# Substitutions in a nanobody designed against Cas2

Our target is the CRISPR-associated endoribonuclease Cas2 from Actinomycetes.

Target sequence: MWSMVMFDVPTKTDVDRRNANRFRHFLVDEGFGRVQLSVYAQYYPNGARAVTVLKKIKQNLPPGGDVRILHITDKQWSTASRFSRTKAASIEEKPEVGVVF

Starting nanobody, numbered sequentially along the chain: QVQLQESGGGLVQPGGSLRLSCAASGFTDEDFISNWVRQAPEKGLEWVSAITYSSKKIYYKDSVKGRFTVSRDNAKNTLYLQMNSLKPEDAAQYYCAKSLFFSLSSIEYRGQGTQVTVSS

Every structure, gain, loss and neutral effect here is computed rather than measured.

## D31E+T52K+E108M

Here's the takeaway for D31E+T52K+E108M: predicted binding deteriorates sharply. In the parent, our best design so far, CDR1's Asp31 forms salt bridges with target Arg24 and Arg34 and hydrogen-bonds to Tyr40. CDR2's Thr52 rests against target Val28 and Asp29, while binder Glu108 has no regular partner. The mutant cannot be placed reliably. Longer side chains at 31 and 52 may spoil the fit, but we can't apportion the blame.

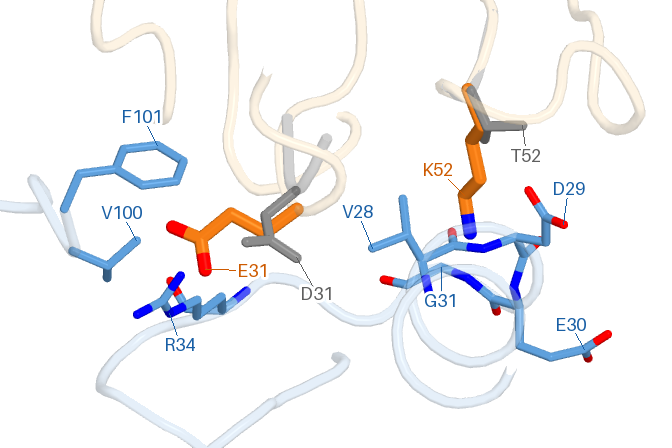
D31E+T52K overlaid on the parent's pose near target Val28, Asp29 and Arg34, with old side chains gray, new ones orange and target residues blue. These views use one predicted model apiece and draw its polar contacts as dashes; the description keeps to bonds found in a majority of the models.

## E108Y

Per the model, E108Y probably leaves recognition of the target intact. This CDR3 position goes from having no lasting contact to grazing target Glu92, apparently too little to matter. We keep the parent.

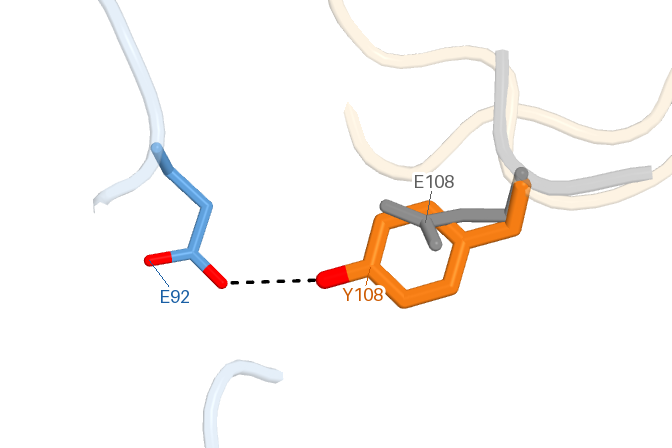
E108Y beside target Glu92, with the parent overlaid on the mutant's pose.

## T28F+K57P+Y109I

The T28F+K57P+Y109I mutant's predicted grip is looser than the parent's. Of these binder residues, only Lys57 in CDR2 starts with a steady partner, target Asp29. Proline could remove that contact and strain the backbone, but the mutant's pose is uncertain and the other substitutions may contribute.

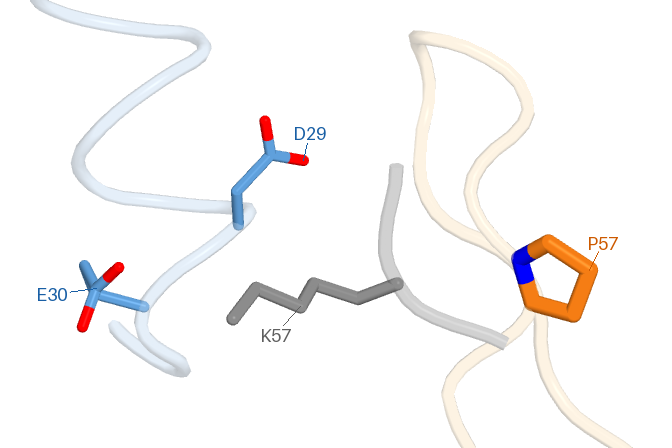
K57P overlaid on the parent's pose near target Asp29 and Glu30.

## T52W

Carrying T52W, the binder is expected to attach far less firmly. The parent's small threonine fits against target Val28 and Asp29 and hydrogen-bonds to the latter. Tryptophan lacks that hydroxyl and is probably too bulky for this spot on the helix, although we have no dependable pose to check.

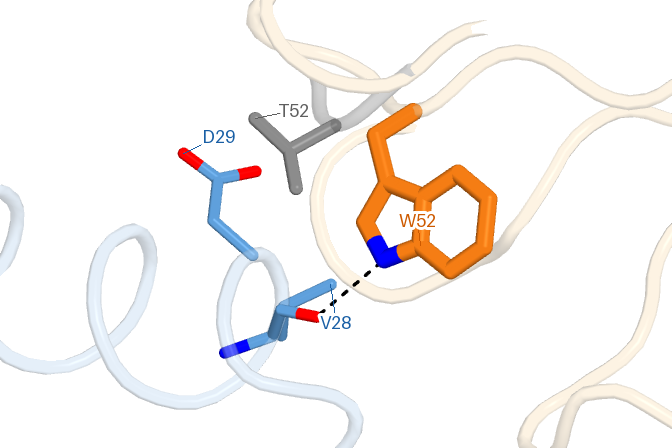
T52W with target Val28 and Asp29.

## T28W

For T28W, the computed call is no real difference. Thr28 in CDR1 has no consistent partner, whereas tryptophan lies against target Arg34. Aromatic rings often pair well with arginine, but notice that an added contact need not bring an advantage. Threonine stays.

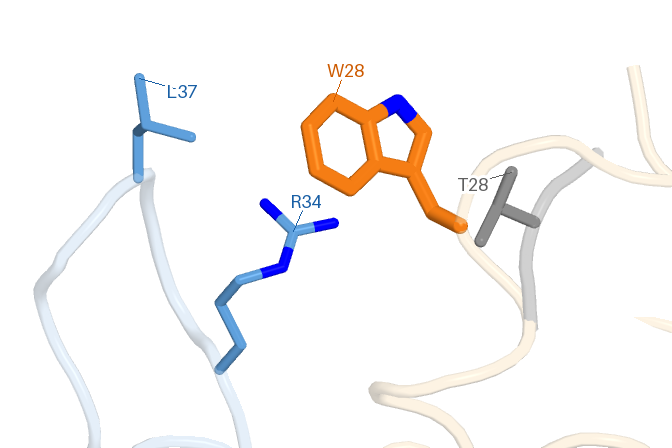
T28W near target Arg34 and Leu37, with the parent overlaid on the mutant's pose.

## E30L

Should the binder carry E30L, its affinity is predicted to fall. Glu30 in CDR1 forms a salt bridge with target Arg24 and leans on His25. With leucine, no clear binding arrangement emerges, perhaps because a hydrocarbon side chain suits this polar, basic patch poorly.

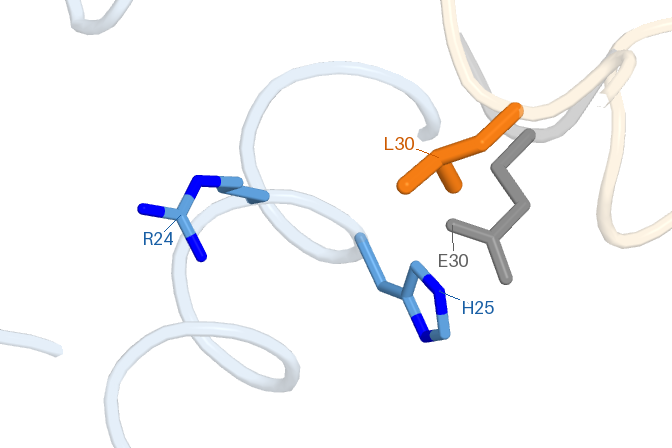
E30L with target Arg24 and His25.

## E30D

The takeaway for E30D is that predicted binding improves. The shorter acid gives up the salt bridge to target Arg24 and only brushes His25. The binder shifts, too: its Asp29 gains a salt bridge with target Arg34, while its Phe102 eases away from target Gly31. The benefit may come from this repositioning. E30D becomes our parent.

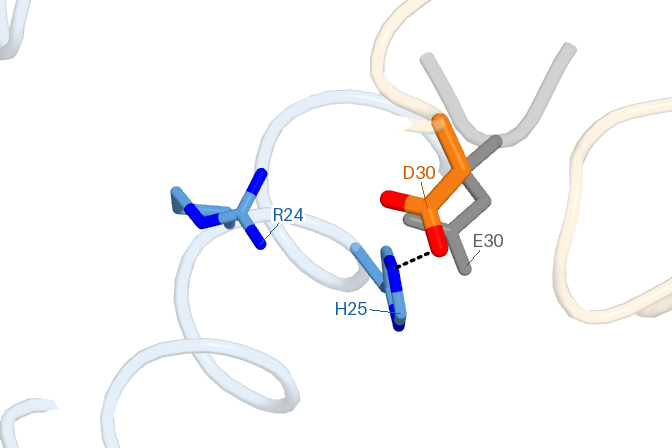
E30D with target Arg24 and His25.

## L104D

According to the model, L104D probably leaves recognition unchanged. This CDR3 position trades a faint contact with target Glu96 for one with Val99, and binder Phe102 settles back against target Gly31. Position 104 seems peripheral enough to tolerate a charge, and we keep leucine.

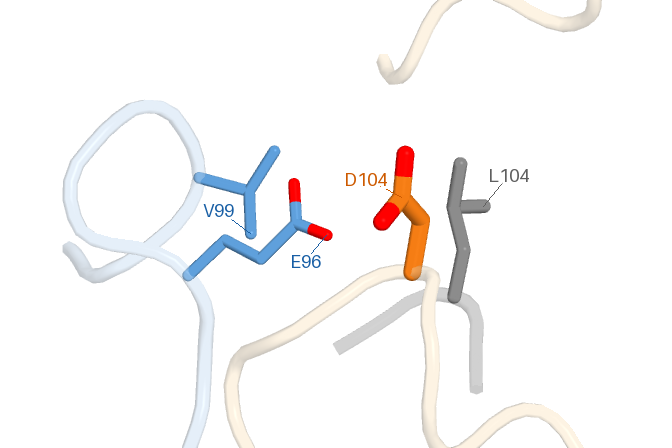
L104D with target Glu96 and Val99.

## D29S+F101Y+S103K

The modelled grip of D29S+F101Y+S103K is about as tight as before. In CDR3, Tyr101 keeps target Gly33 but exchanges Trp2 for Pro95, and Lys103 adds a hydrogen bond to the backbone of target Lys94. In CDR1, Ser29 cannot keep the salt bridge to target Arg34, and Asp31 loses its bridge to target Arg24. Gains and losses may cancel, and the parent stays.

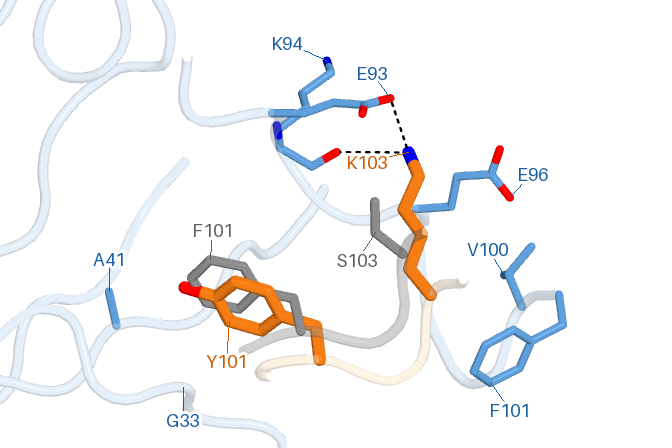
F101Y+S103K amid target residues including Gly33, Glu93 and Lys94.

## D30Y+Y53K+S54T

With D30Y+Y53K+S54T, we expect the binder to attach much less firmly. The parent's Asp30 and Tyr53 both meet target His25, and its Ser54 hydrogen-bonds to target Asp29. All these substitutions therefore face one helix, but with the mutant's placement unresolved, this result alone can't separate them.

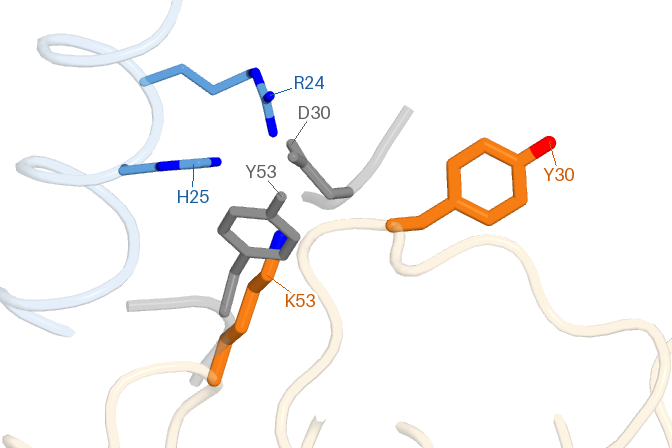
D30Y+Y53K with target Arg24 and His25.

## Y59W

The predicted call on Y59W is far worse. Tyr59 in CDR2 sits against Phe101, the target's last residue. The mutant has no trustworthy pose, so we can only infer that the larger ring crowds this tail.

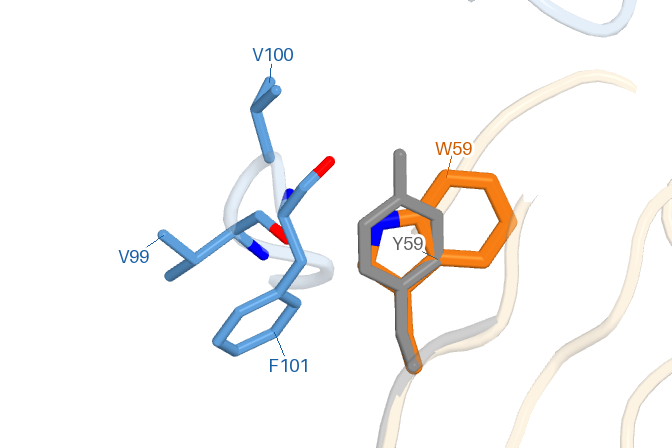
Y59W overlaid on the parent's pose near target Val99, Val100 and Phe101.

## Y53L

Should the binder carry Y53L, its computed affinity drops steeply. Tyr53 in CDR2 lies against target His25, and with leucine the binder finds no convincing position. A flat aromatic ring plausibly matches histidine in a way that a branched side chain can't.

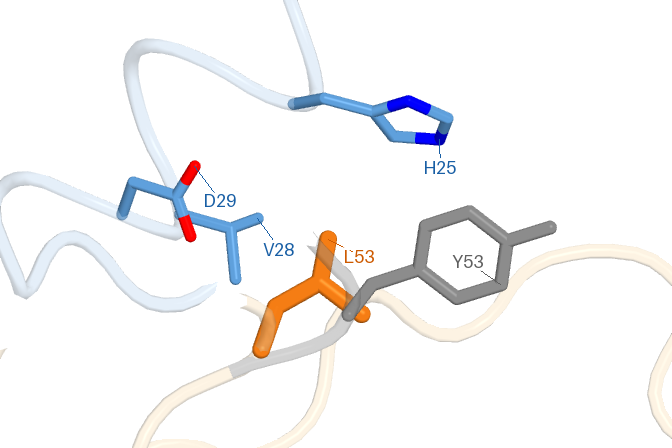
Y53L with target His25, Val28 and Asp29.

## D30Y

Here's the takeaway for D30Y alone: modelled binding deteriorates badly. Binder Asp30 touches target His25 only lightly, yet tyrosine leaves the pose undetermined. Taken with leucine's result, this suggests that the position favors an acid, preferably a short one. D30Y could also be enough to explain the result for D30Y+Y53K+S54T.

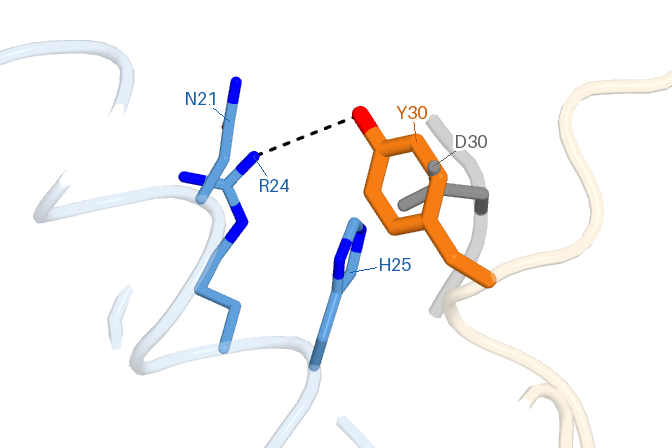
D30Y with target Asn21, Arg24 and His25.

## F102Y

Per the model, F102Y probably enhances recognition of the target. Phe102 in CDR3 merely skims target Gly31. Tyrosine nestles against target Gly31 and Phe101 and hydrogen-bonds to the backbone of Val28, so the added hydroxyl likely anchors the ring. Binder Leu100 also gains contact with target Arg34, although binder Asp31 loses its salt bridge to Arg24. We carry F102Y forward alongside E30D.

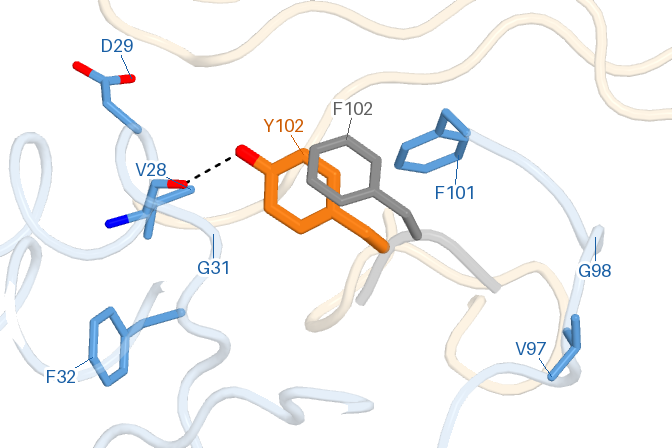
F102Y amid target residues including Val28, Gly31 and Phe101.

## K57N

The K57N mutant's predicted grip is far looser than before. Asparagine keeps lysine's hydrogen bond to the backbone of target Asp29 but loses the packing against that residue. The binder moves, gaining hydrogen bonds through its Ser54, Leu100 and Tyr102. Meanwhile, its Asp29 loses the salt bridge to target Arg34, and its Asp30 lets go of target His25. Lysine's long chain may help hold an orientation that suits CDR1, and it stays.

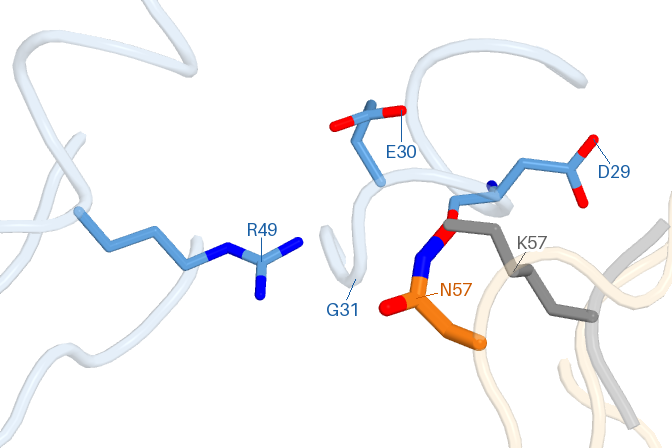
K57N with target Asp29, Glu30, Gly31 and Arg49.

## F32Y+S54T+Y59T

Carrying F32Y+S54T+Y59T, the binder is predicted to attach more firmly. Its Thr54 keeps serine's hydrogen bond to target Asp29 and, with an extra methyl group, adds packing against His25 and Asp29. Binder Tyr32 still only grazes target Arg34, and binder Thr59 still meets target Phe101.

Elsewhere, binder Asp31 and Thr52 gain packing against target Tyr40 and Val28, respectively, while binder Lys57 loses its hydrogen bond to the target backbone. Thr54 is a tempting explanation, but no mutant isolates it. We keep all three substitutions.

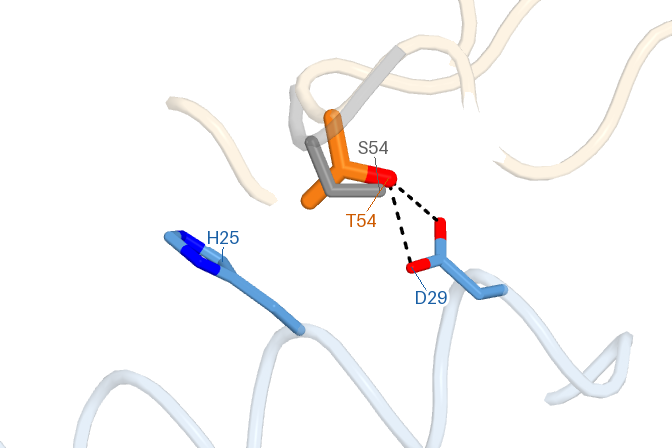
S54T with target His25 and Asp29.

## E30D+F32Y+S54T+Y59T+F102Y

Together, these substitutions give our best design, predicted to bind far better than the starting nanobody, with moderate confidence in its interface.

Final sequence: QVQLQESGGGLVQPGGSLRLSCAASGFTDDDYISNWVRQAPEKGLEWVSAITYTSKKITYKDSVKGRFTVSRDNAKNTLYLQMNSLKPEDAAQYYCAKSLFYSLSSIEYRGQGTQVTVSS

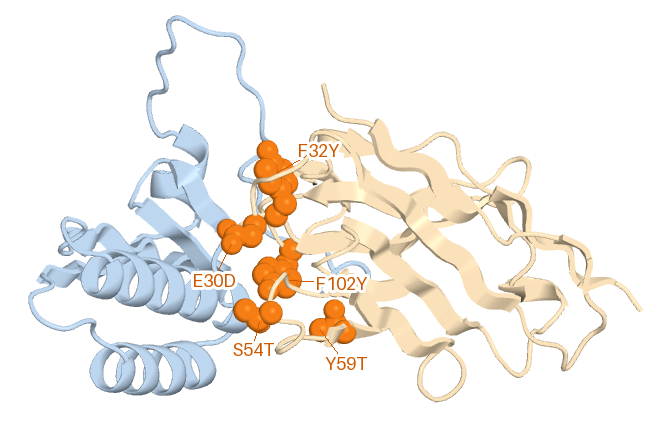
The final complex, with Cas2 pale blue, the nanobody pale orange and side chains that differ from the start as orange spheres.

So what does this target want? In CDR1, the predictions favor short acids: Asp29 facing target Arg34, Asp30 facing target His25, and Asp31 facing target Arg34, Tyr40 and, once more in the final model, Arg24.

In CDR2, they favor small hydroxyl-bearing side chains at 52 and 54 and a lysine at 57 around target Asp29, with an aromatic ring at 53 against target His25. Binder position 59 can meet target Phe101 with tyrosine or threonine. In CDR3, Phe101 covers target Trp2 and Gly33 through Val35, while tyrosine is preferred at 102, where it reaches the target's backbone.

The predictions argue against tryptophan at binder positions 52 and 59, leucine or tyrosine at 30, leucine at 53 and asparagine at 57. The single substitutions at 28, 104 and 108 make little difference. Above all, the models favor modest changes that preserve the chemistry facing the target's helix and refine the fit.